# Minibinder edits against a polymer-forming cytoskeletal protein from Thermodesulfobacteriales

Target sequence: MIFKRGGPEDINGYIGSGLKLEGKLSFPGKVRFEGEMQGELRGDFLIIGEKGRIVGEVEAKEIICAGEIEGRLRCQNLCLRKTARIRGEIFTDKLAVEEGARIEGQIKAVEEVQTPPLTGVKGAA

Starting binder sequence: NSKPETWRVKKDLKLISAPPGSAHIVFLTKKGIEAYELRAGERITLEVDVLPGDLPFIIGPPEEFFSKEERKEIKKLAKKNRKKAKKQ

Predicted complex (target, then binder):
């Protein structure tokens, strides 16, 4: 059929740029989010693009973020890309931060993780 | 963990805005491709079993994701679904 494609890198869902949404999204699998949202975003593996902006709660096993999150972010593995901007609380087992990412708020340990409670983490420039 | 042959997608969303004022929700099921139009100000609640693989679950402006031919089919499918909702 004319809709045949595999999607880039096994992506199971896409939320496009330019959208402003309110509510709850829950996806199994790998999802790329490029829109704006107020509410709850839950998944297994979330890729939040540079245009992505979320106010509320974000929860997944793994999050790669290049966009903006305000509120609460809960995961096992978090990778913040250089354009990422986080305000609020981060609960994660592991954290990788590229130079340029900005965090305003607290990073807290998830049950099994020794994450220090910091107000910000910023790479050297 | 590994996912089953289908996966459950759950949405309760209001579209506040989109250029050019609407968005489409497009996905593949065992019954074929489904598409819904969501206009600014509208809310949709979906809980569906999606076939993973060939077509990801997409929410967005159709111009961002689909060819001109695909957009024609998506609009046709979405129009059919809107008519079904009116018939009761």
């Amino acid at each position: 059929m004319i809709f045949k494609r595999g999607g880039p890198e096994d992506i199971n869902g896409y939320i496009g740029s330019g959208l402003k949404l309110e509510g709850k999204l829950s996806f199994p699998g790998k999802v790329r989010f490029e829109g704006e949202m107020q509410g709850e975003l839950r998944g297994d593996f979330l890729i939040i693009g540079e245009k992505g902006r979320i106010v509320g709660e974000v929860e997944a096993k793994e999050i790669i973020c290049a966009g903006e999150i305000e509120g609460r972010l809960r995961c096992q593995n978090l990778c913040l890309r250089k354009t990422a901007r986080i305000r609020g609380e981060i609960f994660t087992d592991k954290l990788a931060v590229e130079e340029g990412a900005r965090i305003e708020g607290q990073i807290k340990a998830v049950e099994e993780v020794q994450t220090p409670p910091l107000t910000g983490v910023k790479g050297a420039a | 963990n590994s996912k089953p042959e289908t996966w459950r997608v759950k949405k309760d969303l209001k579209l506040i805005s989109a250029p050019p004022g609407s968005a489409h929700i497009v996905f593949l099921t065992k019954k074929g491709i489904e598409a819904y139009e969501l206009r600014a100000g509208e809310r949709i609640t979906l809980e569906v079993d999606v076939l993973p693989g060939d077509l990801p679950f997409i929410i967005g402006p159709p111009e961002e994701f689909f060819s001109k031919e695909e957009r024609k089919e998506i609009k046709k499918l979405a129009k059919k679904n809107r008519k079904k909702a009116k018939k009761q």

All structures and binding outcomes here are model predictions, and experiments might show something different.

## The first strand and the surrounding loops

Round 1 logged V9I and I33M. Predicted affinity for the target worsened greatly against the starting design, which remained the baseline. In the binder's first strand, I9 kept the valine's contact with target F27 and also reached P28. In its third strand, M33 lay against target F3 as the isoleucine had. Both replacements were hydrophobic and kept their partners, so the contacts did not explain the drop or assign it to either edit.

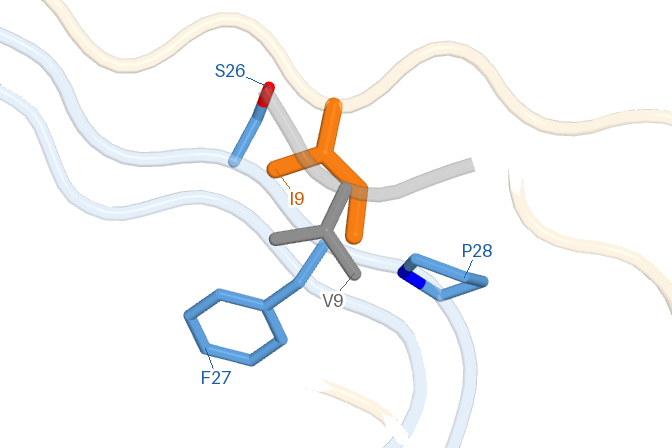
V9I, with the old side chain in gray, the new one in orange and target S26, F27 and P28 in blue. Here and below, any dashes link polar atoms that lie close in one sampled model; a bond that most other predictions lack is treated as absent in the text.

Round 2 paired A23M with P56L. Of the baseline and this variant, the better predicted binder was the baseline, by far. Binder A23, in the second strand, had rested on target L19, and binder P56, in a loop, on target N12. The variant could not be placed reliably on the target. Methionine may have crowded a space suited to alanine, or the loop may have needed proline's rigidity.

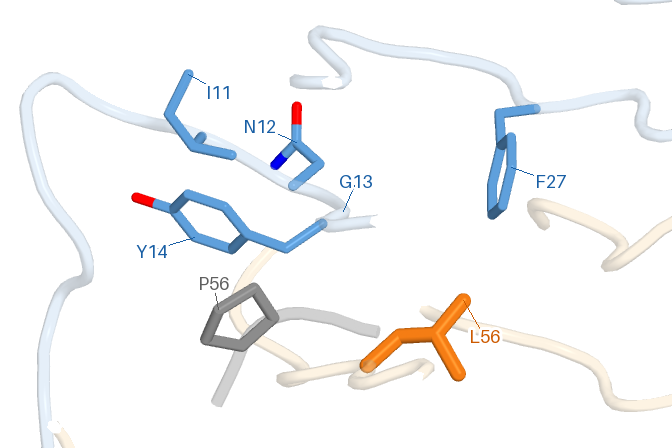
P56L, overlaid on the baseline pose, with target I11, N12, G13, Y14 and F27.

The round 3 mutant carried R8K and F65Q; its predicted binding was diminished. Binder position 8 stayed peripheral, grazing target P28 before and S26 afterward. The binder's loop residue F65 had covered target Y14 and G16, whereas Q65 touched and hydrogen-bonded to Y14 but left G16. A polar bond may have been a poor exchange for the ring's broad surface, although R8K could have contributed.

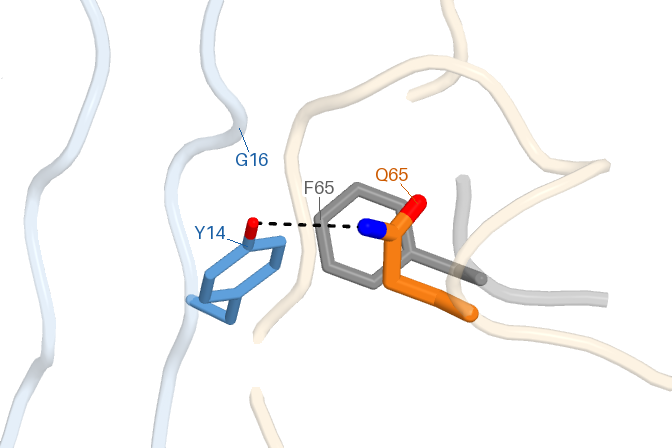
F65Q beside target Y14 and G16.

Round 4 combined E64R and F65V, which according to the structural model sharply decreased binding. In the baseline, binder E64 hydrogen-bonded to the backbone of target S17, next to where binder F65 met target Y14 and G16. No dependable pose emerged for the variant. Reversing a charge while shrinking its aromatic neighbor plausibly unseated this loop, but the two effects could not be separated.

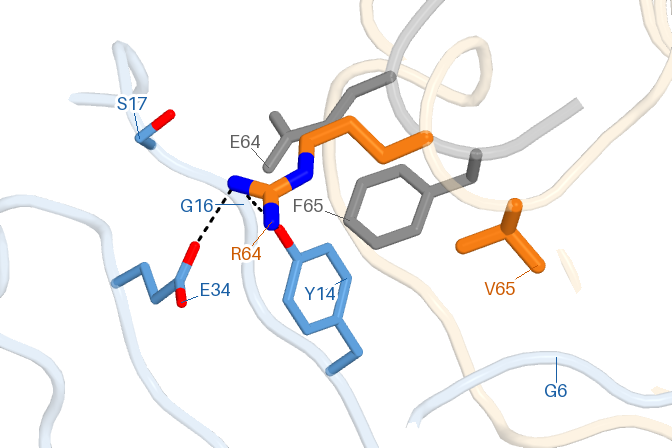
E64R and F65V with target G6, Y14, G16, S17 and E34.

For round 5, the modeled complex suggested that G53D with E69D loosened binding relative to the baseline. Binder loop position 53 traded a faint contact with target G6 for one with N12, and helix position 69 lost its slight touch on target I2. Binder L55 settled against target N12, while binder F57 lost its backbone hydrogen bond to that residue. Glycine allows unusual backbone angles, so replacing it may have distorted the approach to the fifth strand.

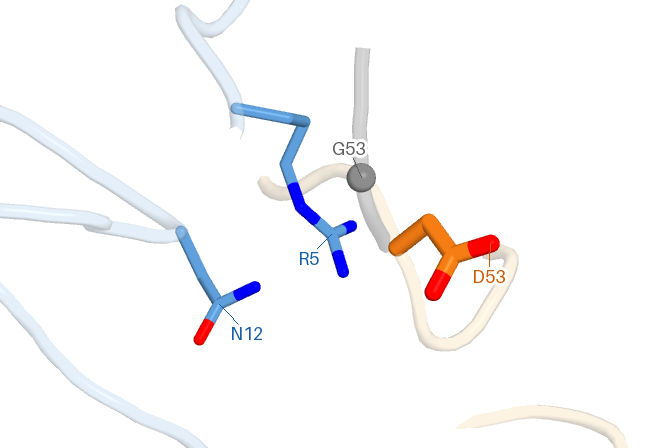
G53D near target R5 and N12.

## Around target N12, Y14, F3 and F27

When W7Y was introduced in round 6, the verdict for predicted binding was impairment. In the binder's first strand, W7 had spanned target N12 and P28, while the smaller tyrosine reached only P28. Binder V9 also left target F27, and the backbone bond from binder K10 to target S26 gave way to a hydrogen bond from binder K11. The larger indole ring probably helped seat this end of the strand.

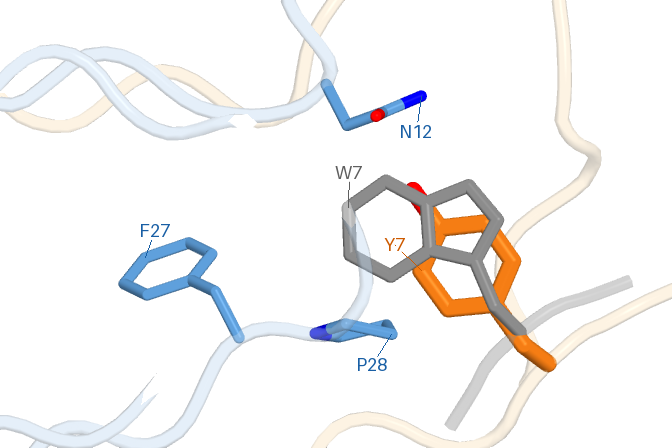
W7Y with target N12, F27 and P28.

Round 7 logged F65N, and computed affinity worsened. Where the binder's phenylalanine had lain across target Y14 and G16, asparagine only brushed Y14. A new contact between binder V9 and target P28 did not compensate. As a single edit, this supported the idea that a small polar side chain could not replace the ring's packing.

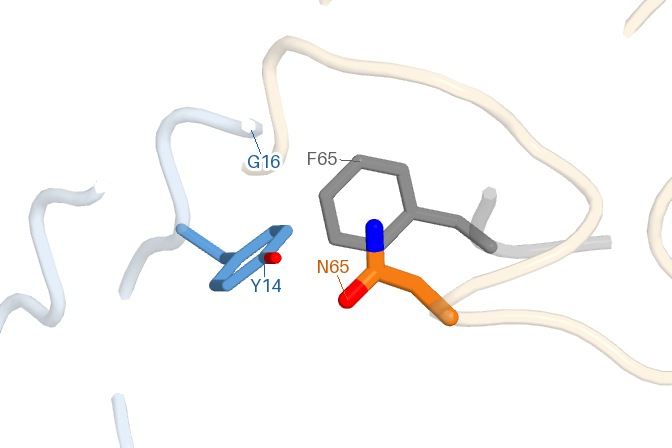
F65N next to target Y14 and G16.

In round 8, between the baseline and the I33W variant, the stronger modeled binder was the baseline. Both side chains contacted target F3. With tryptophan, binder G53 and L55 gained backbone hydrogen bonds to target N12 and I11, respectively, but binder D54 came close to target D10. The bulky ring may have forced a rearrangement in which repulsion between these acids offset the new bonds.

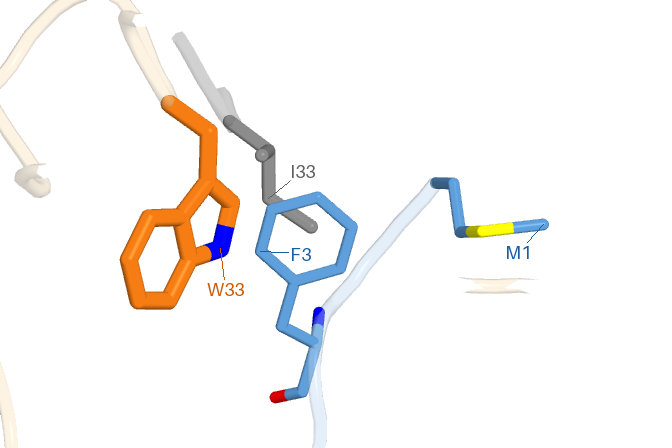
I33W beside target M1 and F3.

The round 9 mutant was F57I; expected binding was diminished. In the binder's fifth strand, isoleucine preserved the backbone bonds to target N12 and Y14 and the contact with F27. Binder E64 gained a hydrogen bond to target Y14, but binder V9 came off target F27 and binder K10 lost its backbone bond to target S26. In this setting, the smaller side chain may have given the first strand less support.

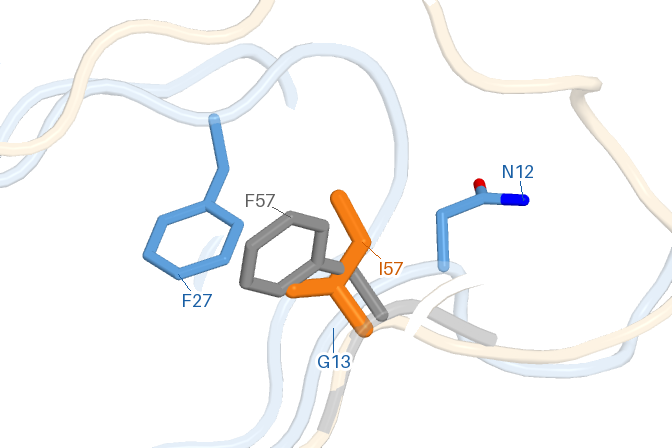
F57I with target N12, G13 and F27.

## The strand pairing along target G23 to S26

Round 10 made K11R, which the structural model predicted to decrease binding. Arginine leaned on target L25 just as lysine had, and binder L28 and L55 picked up contacts with target R5 and G13, respectively. These contacts gave no clear reason for the loss, though a bulkier charged group may have sat poorly beside the target's leucine.

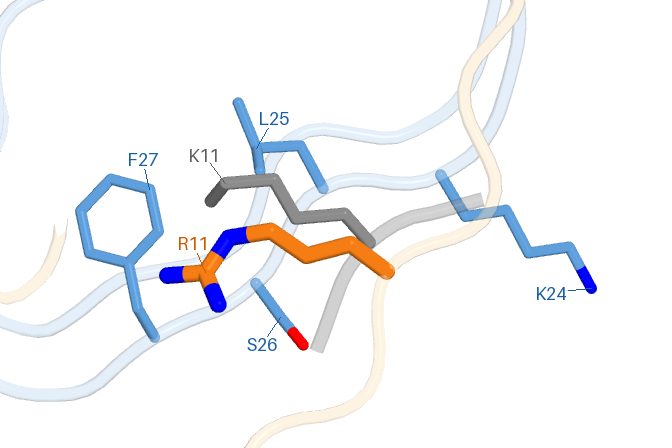
K11R alongside target K24, L25, S26 and F27.

In round 11, the modeled complex indicated that D12P loosened binding severely. Binder D12 had formed a backbone hydrogen bond with target K24, whereas proline only skimmed target E22 and G23. The binder shifted, and its W7, V9 and K10 lost their respective contacts with target N12, F27 and S26. Proline lacks an amide hydrogen and restricts the backbone, so it probably disrupted the pairing between the strands.

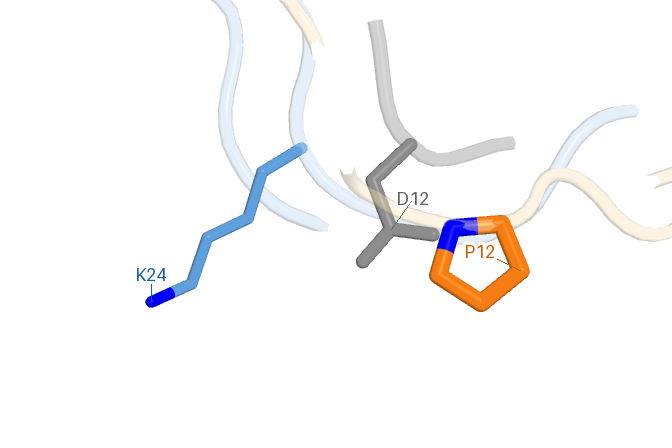
D12P opposite target K24.

With L13R introduced in round 12, the predicted verdict was heavy impairment of binding. Binder L13 had nestled against target G23 and L25, and the model found no convincing placement for the arginine variant. Burying a charge without a partner is costly, which likely made arginine a bad match for this nonpolar patch.

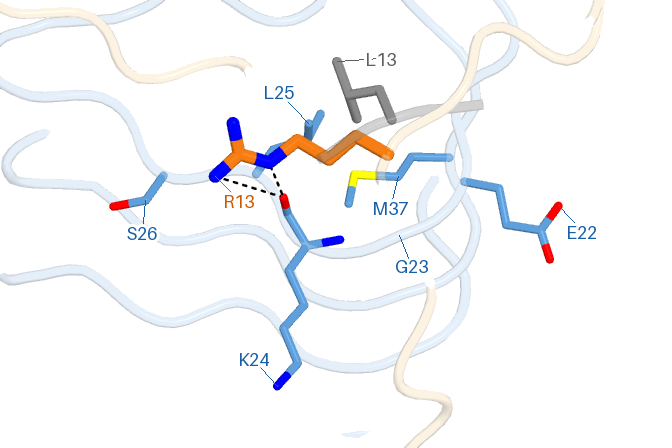
L13R among target E22, G23, K24, L25, S26 and M37.

Round 13 logged D12Y. Modeled affinity worsened greatly. The binder's aspartate had paired with target K24 through its backbone, which tyrosine could in principle also do, yet the variant's position on the target was uncertain. The negative charge may have been useful near the lysine, or the ring may have been too large; the contacts did not settle this.

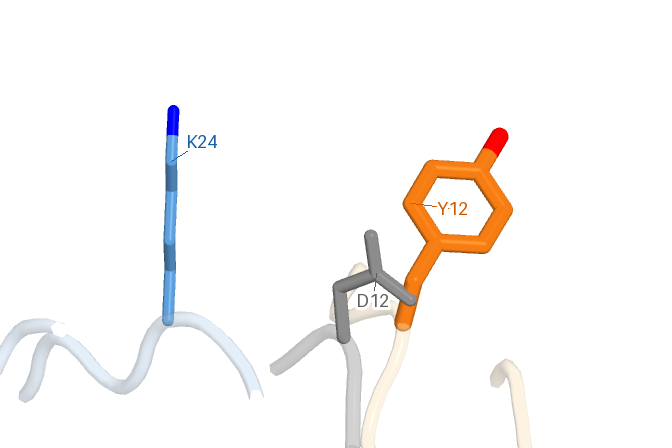
D12Y across from target K24.

## Target F27, F3 and the stretch from Y14 to E22

Round 14 joined F57I with P61D. Of the two designs, the better predicted binder was the variant, and it became the baseline with both edits carried forward. Binder I57 kept the backbone bonds to target N12 and Y14 and the packing against F27, while binder V9 gained target P28. The binder's loop residue P61 had touched target L19, but D61 had no lasting partner.

Since F57I alone had hurt in round 9, P61D appeared to make the difference, at least alongside I57. Its contacts did not show why. Removing proline may have let the loop after the fifth strand relax.

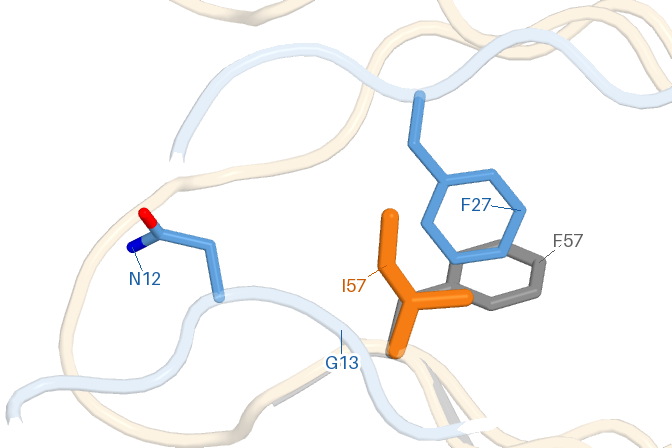
F57I near target N12, G13 and F27.

The round 15 mutant added I16L and I33W; computed binding was diminished relative to the new baseline. In the binder's first strand, L16 retained the backbone bond to target K20 and the contacts with K20 and E22, adding L21. Binder W33 reached target I2 as well as F3, and binder G53 bonded to target N12. However, binder F65 lost target G16, and binder E70 lost target I2. Round 8 made tryptophan a plausible cause, but I16L was not tested separately.

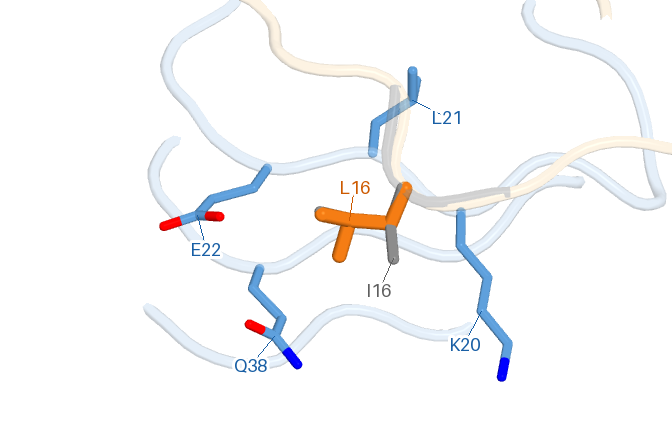
I16L with target K20, L21, E22 and Q38.

According to the structural model, round 16's P19H and I33T strongly decreased binding. Binder loop position 19 exchanged packing against target G18 for a backbone bond to it. Binder T33 still met target F3, now joined by binder L28. Farther away, binder W7 lost target G29, and binder K11 replaced K10 in bonding to the backbone of target S26. A looser loop or a more polar neighbor for target F3 could each have been responsible.

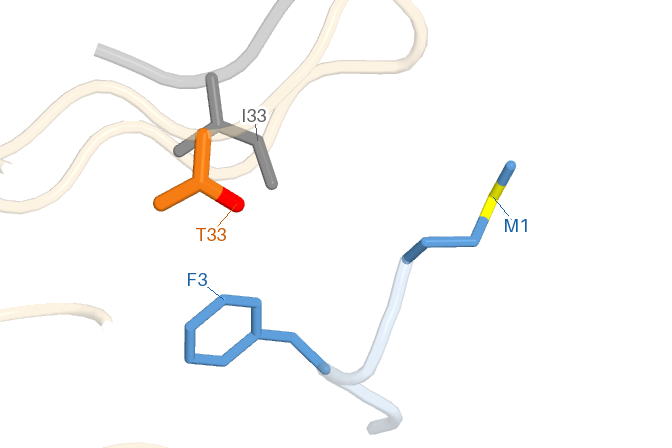
I33T beside target M1 and F3.

Round 17 applied F65N to the current baseline, and the modeled complex suggested much looser binding. Binder F65 had still covered target Y14 and G16, and without it no trustworthy pose was found. The penalty was greater than in round 7, perhaps because the loop depended more on this ring once binder P61 no longer rested on target L19.

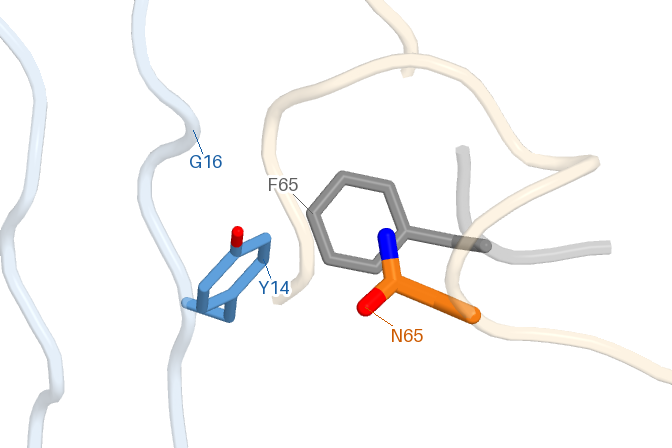
F65N with target Y14 and G16.

## Target L25 and the N-terminal segment

When K11L was introduced in round 18, the verdict for predicted binding was a large improvement, and the edit joined the baseline. Binder K11 had contacted target L25 and F27, while leucine contacted only L25. The gain therefore seemed to come from the nature of the contact, since leucine can sit against a hydrophobic surface without drawing a charge out of water. That reading also fitted round 10, where arginine kept the charge and fared worse.

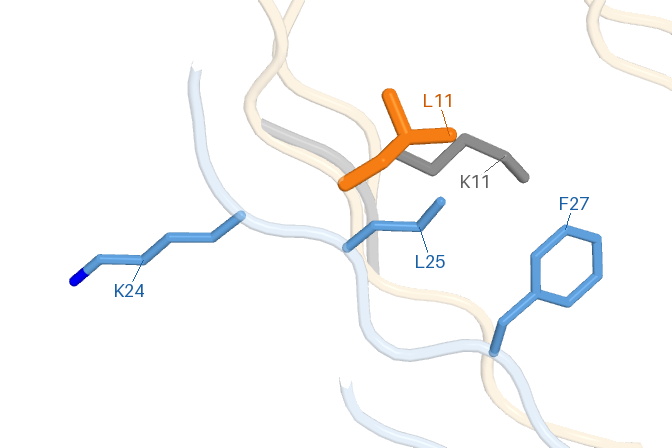
K11L alongside target K24, L25 and F27.

Round 19 logged L55W. Expected affinity worsened greatly, and the baseline was kept. The binder's loop residue L55 had only grazed target F3 and R5, and tryptophan made similarly faint contacts with target R5, G6 and N12. Meanwhile, binder F65 lost target G16. The extra bulk apparently found no pocket and may have disturbed nearby packing.

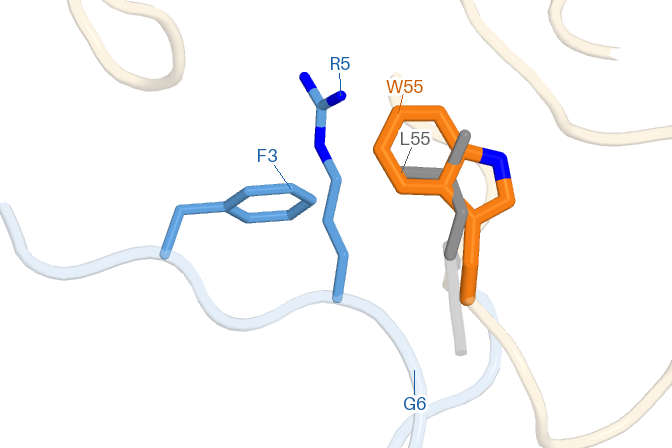
L55W near target F3, R5 and G6.

## The whole interface

The best design was the round 18 variant, carrying K11L, F57I and P61D. It was predicted to bind far better than the starting design, with a confidently modeled interface.

Final binder sequence: NSKPETWRVKLDLKLISAPPGSAHIVFLTKKGIEAYELRAGERITLEVDVLPGDLPIIIGDPEEFFSKEERKEIKKLAKKNRKKAKKQ

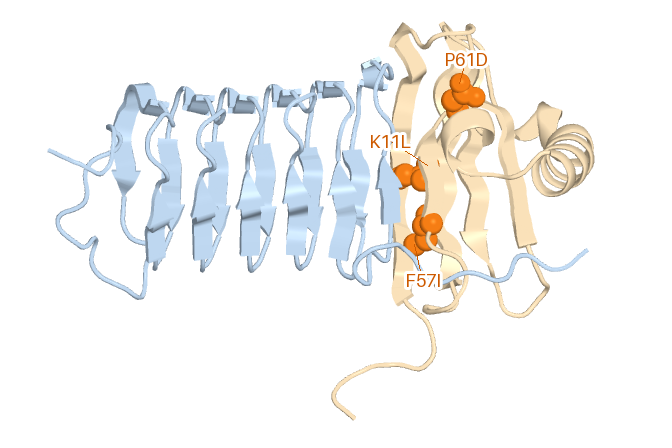
The final complex, with the target in pale blue, the binder in pale orange and the side chains changed from the start as orange spheres.

The predictions favored a binder that paired its backbone with two stretches of the target. Binder K10, D12, K14, I16 and S17 bonded along target K20 to S26, while binder I57 and I59 bonded along target N12 to G16. Hydrophobic side chains at binder positions 9, 11, 13, 57 and 59 covered target L25 and F27, with leucine much preferred to a positive residue at 11. Isoleucine at binder position 57 was favored only together with aspartate at 61.

Around this core, the predictions favored keeping large rings: binder W7 against target N12 and P28, and binder F65 against target Y14 and G16. Target F3 was held by binder I33, F66, E70, E73 and I74, with E70 also forming a salt bridge to target R5. No variant that replaced binder I33 did better, though only tryptophan was tested alone.

In the binder, the predictions argued against proline or tyrosine at 12, arginine at 13, a smaller ring at 7, a small polar residue at 65, and tryptophan at 33 or 55. Added contacts were a poor guide by themselves, since several variants gained some and were still predicted to bind less well.